# Minibinder designs against a STAS/SEC14 domain-containing protein

The target is a STAS/SEC14 domain-containing protein from Hymenobacter sp. CRA2.

Target sequence: MVNLRATFEQVLRMLVRQGTGKVLIDRRLLHAMSEEEQQWITTQWLPRAMAEGGYRYAAWLPSRNVMTRLAAQQVVARVASRGPVYRLCETEAEAIAWLSSQP

Starting binder sequence: MNSFLFIRISNDDPDNPTFELGIIKNGDKSRPRKYPRISKDKDGNYRVAILDADGNVLREMTVTELDEDLLFRLIDEIQ

This is the structural model for those sequences.
């Protein structure tokens, strides 16, 4: 838990520094996160990423873990218009093309 | 500039997640061939490994604090 939060905090600092608000997130090695982790990400980290980091577009390569994929889809639905524009992509090439096409 | 951040996260060990980082520059169609992988050890220090596209570790270091300026310089230099 604590180390995952530290990872997300580093990502936020990178978003601030990079400045375009576009992220390709490879979740293929990501196992299911706890409800506590998901709540922290959605209620604490994500608002900061948008407000401070300019986070606007997210292309996800989905987890190979079925439960992680289902949880991620529920998170995307929960945040709806309050989060970045999400795109679930099957390949890196698809994700890169989609992000490149965003304003 | 229309660049974007690449991130791969692994939590095979839930107490020691790792993340790999890169910048995909405007016009590029693939992620960088070299990139840092970061993890935090049990003592609270950060292990930073520079990987090639095949997953070989080219360099490693351990630091007590992780500075995003250092990470961007490393990414820029290895690309």
């Amino acid at each position: 838990m604590v180390n995952l939060r530290a990872t997300f905090e580093q990502v936020l600092r990178m978003l601030v520094r990079q400045g375009t608000g576009k992220v390709l997130i490879d979740r293929r090695l990501l196992h299911a996160m706890s409800e506590e982790e998901q709540q922290w990400i959605t209620t604490q980290w994500l608002p900061r990423a948008m407000a401070e980091g300019g986070y606007r577009y997210a292309a996800w390569l989905p987890s190979r873990n079925v439960m992680t994929r289902l949880a991620a889809q529920q998170v995307v639905a929960r945040v709806a218009s309050r989060g970045p524009v999400y795109r679930l992509c099957e390949t890196e090439a698809e994700a890169i093309a989609w992000l490149s096409s965003q304003p | 500039m229309n660049s974007f951040l690449f991130i791969r996260i692994s939590n095979d060990d839930p107490d020691n997640p790792t993340f790999e980082l890169g910048i995909i520059k405007n016009g590029d169609k693939s992620r960088p061939r070299k990139y840092p992988r970061i993890s935090k050890d049990k003592d609270g220090n950060y292990r930073v490994a520079i990987l090639d596209a095949d997953g070989n570790v080219l360099r490693e270091m351990t630091v007590t604090e992780l500075d995003e300026d250092l990470l961007f310089r490393l990414i820029d230099e290895i690309q």

All structures and binding outcomes here are computed predictions rather than measurements.

## L5I and F6V

In the binder's first strand, L5 contacts target M14, L15 and V23, and F6 lies against target L24 and D26. The L5I/F6V variant is predicted to perform worse than the starting design. I5 keeps the backbone pairing but loses V23, and V6 only grazes L24. The shorter reach of these branched side chains may be responsible.

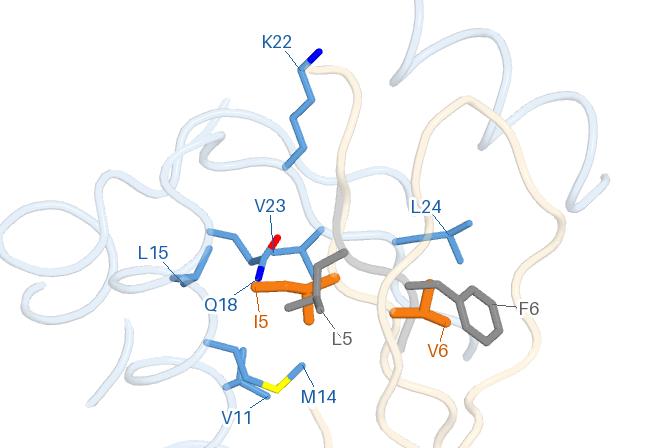
L5I and F6V near target M14, L15, V23 and L24, with old side chains gray, new ones orange and target residues blue. Dashes in these pictures mark polar contacts in a single prediction; the description keeps to bonds found in a majority of the models.

## M1R and D15Q

Binder M1 brushes target T20, while loop residue D15 hydrogen-bonds through its backbone to target N3. Once M1R and D15Q are introduced, the modelled interaction stays about the same. R1 remains peripheral and Q15 has no steady partner, suggesting that the lost bond matters little. The starting design is kept.

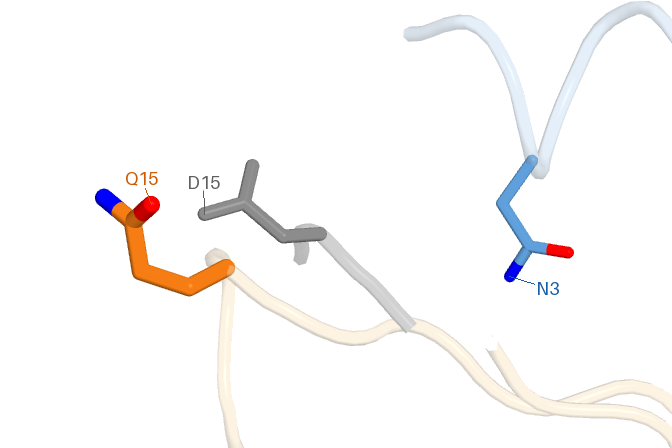
D15Q beside target N3.

## R8K, D12N and P17I

Binder R8 forms a salt bridge with target D26, D12 skims target L29 and H31, and P17 rests on target N3. With R8K, D12N and P17I, binding is likely to be poorer. The binder shifts, N12 stays marginal and I17 reaches target M33. K8 still touches D26, but without the salt bridge, a plausible cost even though the positive charge remains.

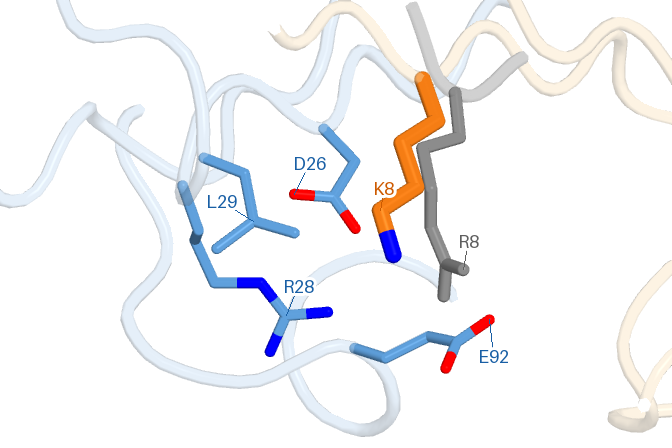
R8K with target D26, R28 and L29.

## I9L, E68R and F72L

Binder I9 contacts target F8 and L30. In the binder's helix, E68 pairs with target R13, and F72 covers target M14, R17 and Q18. The I9L/E68R/F72L variant is predicted to be a far weaker binder. The pose moves, L9 loses F8, and neither R68 nor L72 holds a steady contact. Repulsion between R68 and the target's arginines may compound the lost packing.

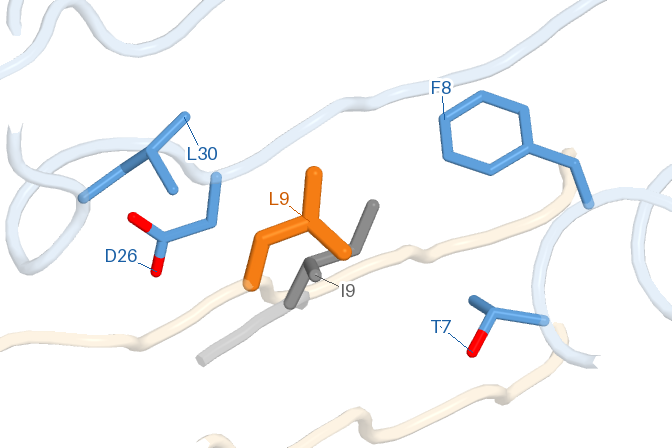
I9L near target F8, D26 and L30.

## L5M and L66M

Binder L5 sits among target M14, L15 and V23, and loop residue L66 lightly touches target Q10 and R13. When L5M and L66M are introduced, predicted binding is essentially unchanged. Flexible M5 keeps leucine's partners and adds target V11, perhaps offsetting the contacts that neighbouring binder F6 loses. M66 stays marginal, and neither replacement is retained.

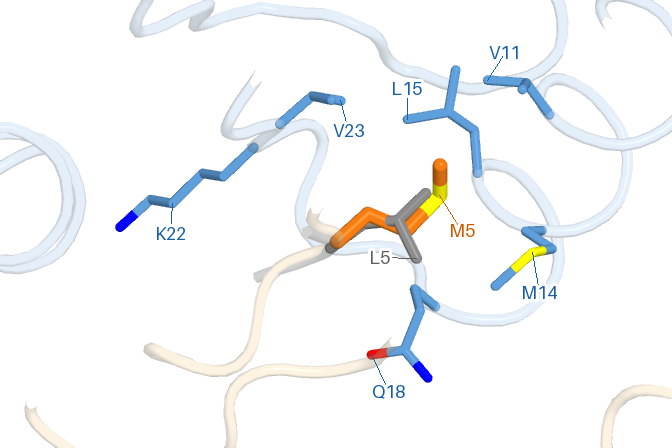
L5M among target V11, M14, L15 and V23.

## K40Q and I75F

Binder K40, in the third strand, barely reaches target N3, and I75, in the helix, barely reaches target M14. The K40Q/I75F variant shows better predicted binding. Q40 hydrogen-bonds to the backbone of N3, and the larger F75 settles against M14. Either could explain the gain, as could new backbone bonds from binder N11 and D12 to target L29. This becomes the best design so far.

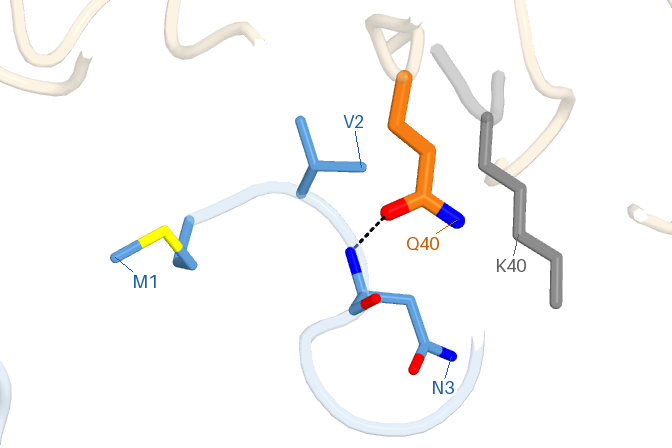
K40Q beside target M1, V2 and N3.

## N11H and L66I

Binder N11 now nestles against target M1, L30 and H31 and bonds to the backbone of L29 and H31. Binder L66 contacts target A6, T7 and Q10. The N11H/L66I variant is predicted to perform far worse than the best design so far. No reliable binding arrangement emerges, so its contacts cannot be read. Histidine may be too bulky for the loop, or isoleucine may fit poorly at 66.

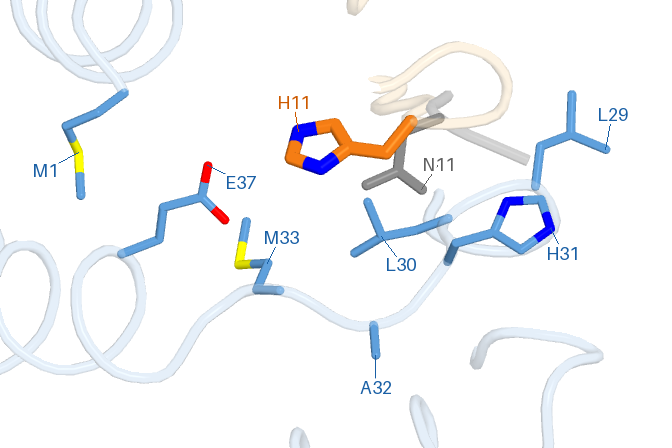
N11H near target M1, L29, L30 and H31.

## Y46F and L71M

Binder Y46, in the fourth strand, touches target V2 and hydrogen-bonds to target N3, while binder L71 leans on target Q10. Once Y46F and L71M are introduced, the modelled interaction strengthens. F46 gives up the hydrogen bond but adds target A6, and M71 keeps Q10. Binder F19 also gains target V2 and F8, so closer nonpolar packing may be the reason. Both replacements are carried forward.

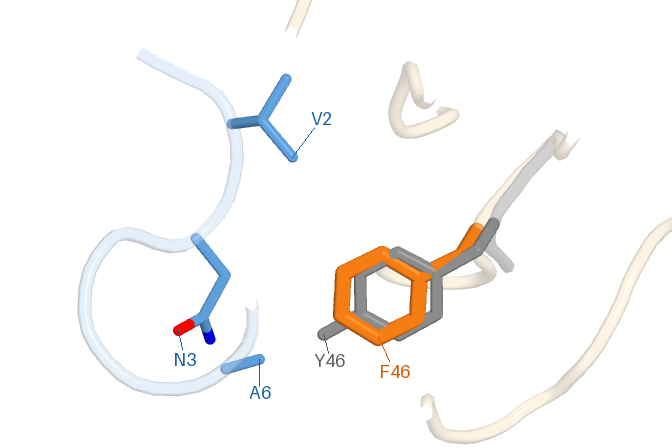
Y46F with target V2, N3 and A6.

## M1S, S3D and L70I

Binder M1 grazes target T20, S3 bonds to T20 through its backbone, and L70 has no steady target contact. If M1S, S3D and L70I are made, binding is likely to be poorer. The replaced positions behave as before, so their contacts do not explain the decline. Elsewhere, binder R31 loses a salt bridge to target D26.

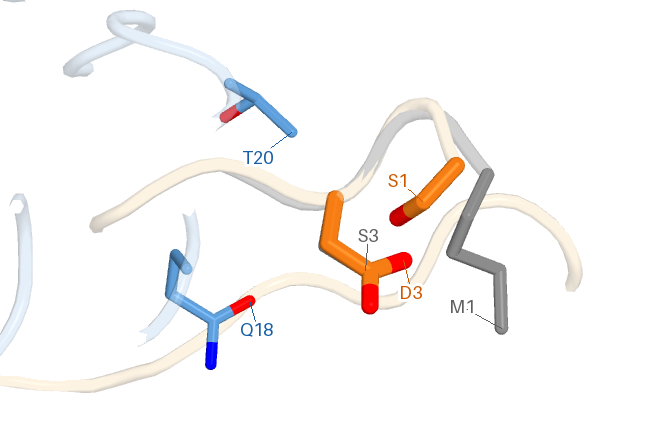
S3D and M1S near target Q18 and T20.

## M1S, S3D and E68S

Binder M1 and S3, beside target T20, are replaced again, now together with E68, which touches target R13 and bonds through its backbone to target Q10. The M1S/S3D/E68S variant is predicted to be a stronger binder and becomes the best design so far.

S68 preserves both contacts, and binder F72 gains a backbone bond to target R17, perhaps because a smaller residue lets the helix settle. The R31 bridge to target D26 disappears here too, so it hardly explains the previous decline. The contrast points to E68S helping, L70I hurting, or both.

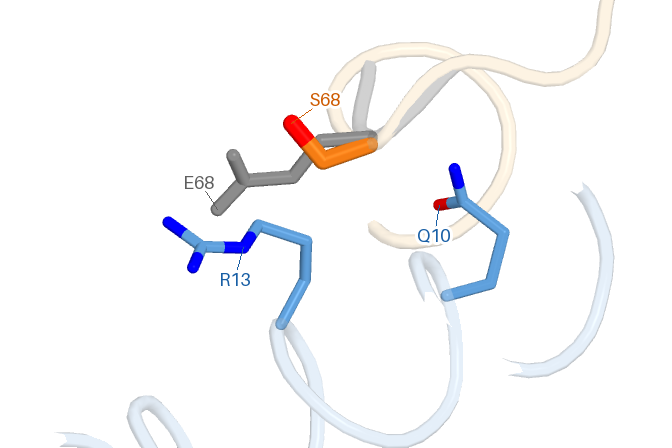
E68S beside target Q10 and R13.

## R8N, I9F and F19K

Binder R8 pairs with target D26, I9 contacts target M1 and F8, and F19, in the second strand, covers target V2, T7, F8 and V11. When R8N, I9F and F19K are introduced, predicted binding is greatly weakened. The binder shifts, and although F9 finds target I25 and L30, N8 forms no salt bridge and K19 has no steady contact. A charged lysine probably suits that largely nonpolar patch badly.

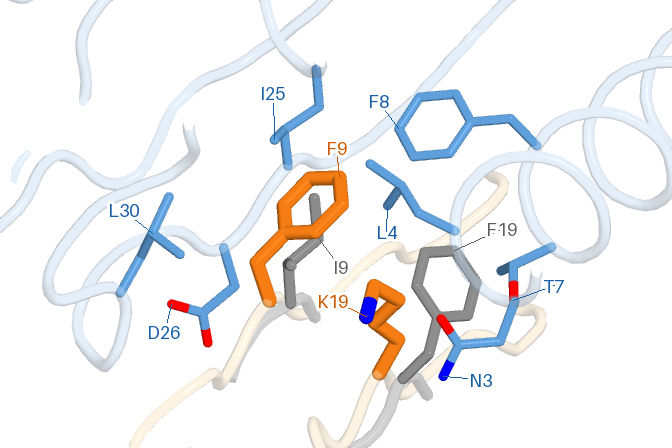
I9F and F19K near target T7, F8, I25 and L30.

## F4I and S10R

In the binder's first strand, F4 contacts target K22, I96 and L99, and S10 touches target L29. The F4I/S10R variant shows roughly unchanged predicted binding and is not kept. Both new residues retain these partners, suggesting that position 4 can do without an aromatic ring and position 10 has room to spare.

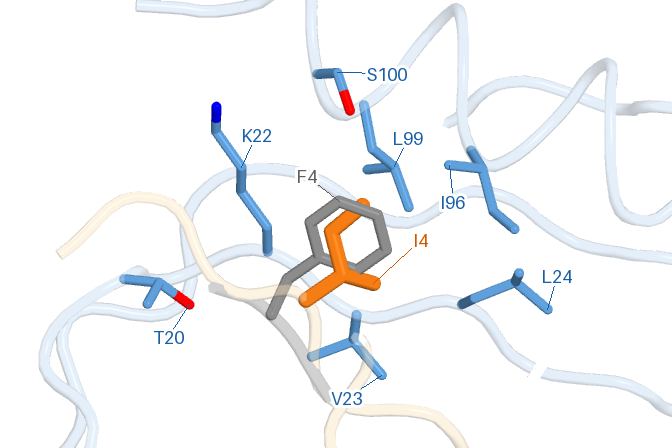
F4I among target K22, I96 and L99.

## F6K and V57I

Binder F6 lies over target L24 and D26, whereas loop residue V57 has no steady target contact. The F6K/V57I variant is predicted to perform worse than the best design so far. K6 keeps L24 and forms a salt bridge with target E92, while I57 makes no lasting contact. The new charge pair apparently fails to make up for the ring.

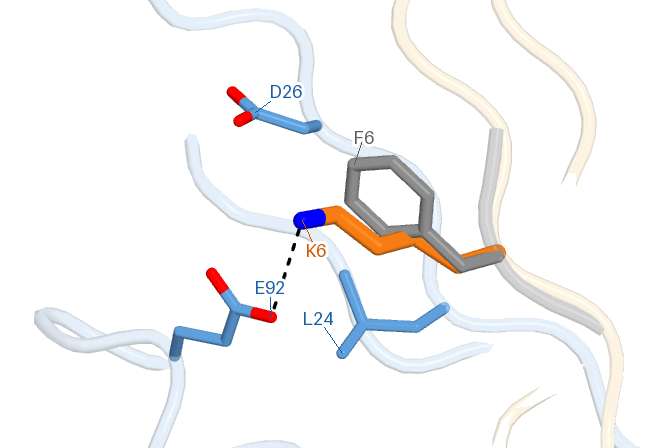
F6K with target L24, D26 and E92.

## F6K and N16K

Binder F6, over target L24 and D26, is now replaced alongside N16, a loop residue without a steady partner. Once F6K and N16K are introduced, the modelled interaction weakens sharply. K6 bridges to target E92 but loses L24 as well as D26, and K16 finds no partner. The repeated decline casts suspicion on F6K, although it is never tested alone.

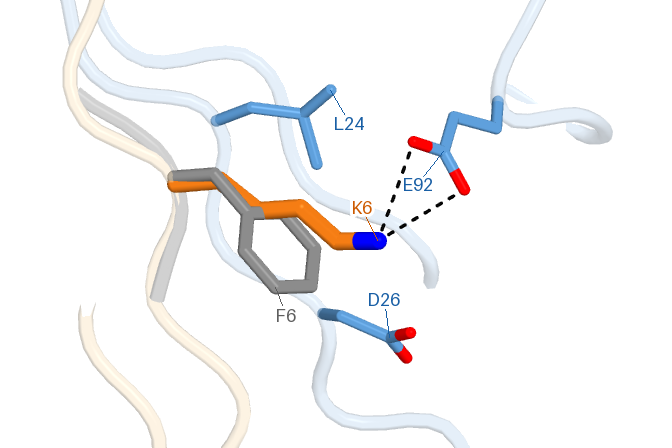
F6K near target L24, D26 and E92.

## K29P and F72D

Binder loop residue K29 skims target I96, and binder F72 lies across target R13, M14 and R17. With K29P and F72D, binding is likely to be poorer. P29 remains marginal, while D72 forms salt bridges with both arginines but leaves M14. Covering the methionine and the arginines' nonpolar stems may be worth more than pairing exposed charges.

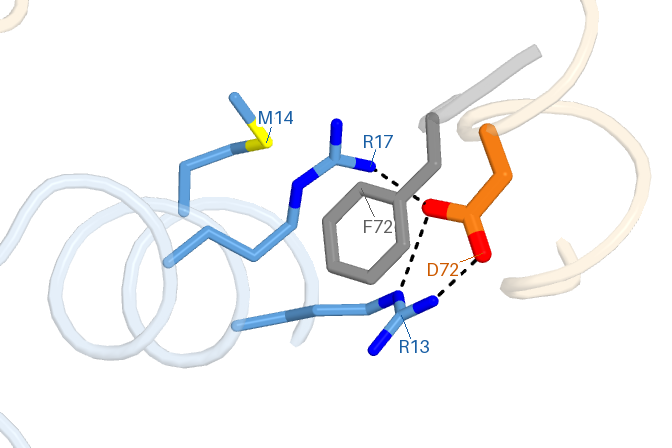
F72D facing target R13, M14 and R17.

## R8Q, Q40E and S68G

Binder R8 pairs with target D26, Q40 contacts target V2 and N3, and S68 meets target Q10 and R13. The R8Q/Q40E/S68G variant is predicted to be a far weaker binder. Q8 offers D26 a hydrogen bond in place of the salt bridge, E40 loses V2, and G68 loses Q10 and scarcely reaches R13. Glycine may also loosen the helix, so several causes are possible.

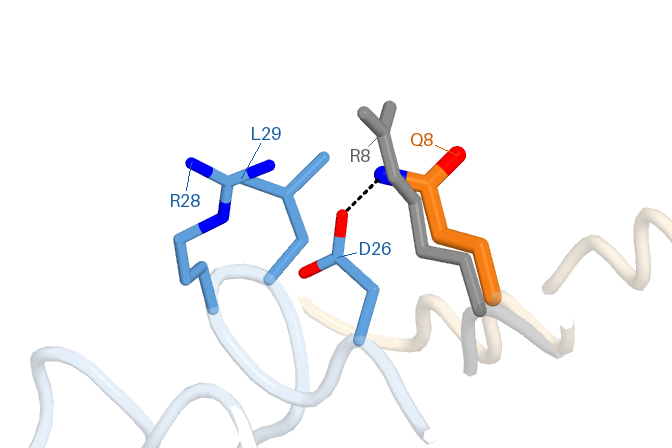
R8Q with target D26, R28 and L29.

## The final design

The best design overall carries M1S, S3D, K40Q, Y46F, E68S, L71M and I75F. It is predicted to bind far better than the starting design, with a confidently modelled interface.

Final binder sequence: SNDFLFIRISNDDPDNPTFELGIIKNGDKSRPRKYPRISQDKDGNFRVAILDADGNVLREMTVTELDSDLMFRLFDEIQ

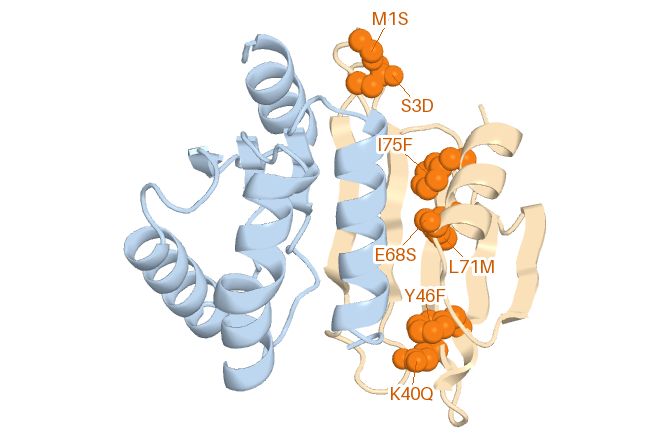
The whole final complex, with the target pale blue, the binder pale orange and side chains that differ from the start as orange spheres.

## What the predictions favor

The predictions favor a binder strand whose backbone pairs with target K22, L24 and D26 through positions 5, 7 and 9. Its preferred side chains are hydrophobic at 4, leucine or methionine at 5, phenylalanine at 6, and isoleucine at 7 and 9. Arginine at 8 supplies the salt bridge to target D26, and asparagine at 11 bonds to the target loop around H31.

Near the target's N-terminus, the favored binder residues are F19 and F46 for nonpolar packing and Q40 for a bond to the backbone. Along the target helix bearing Q10, R13, M14 and R17, they are L66, a small S68, M71 and aromatic rings at 72 and 75.

The predictions argue against trading phenylalanine for a charged residue at binder positions 6, 19 or 72, even where salt bridges result. Designs that replace R8, I9 or N11, or put arginine or glycine at 68, also fare worse. Every replacement is tested in combination, so these preferences for individual positions remain inferences.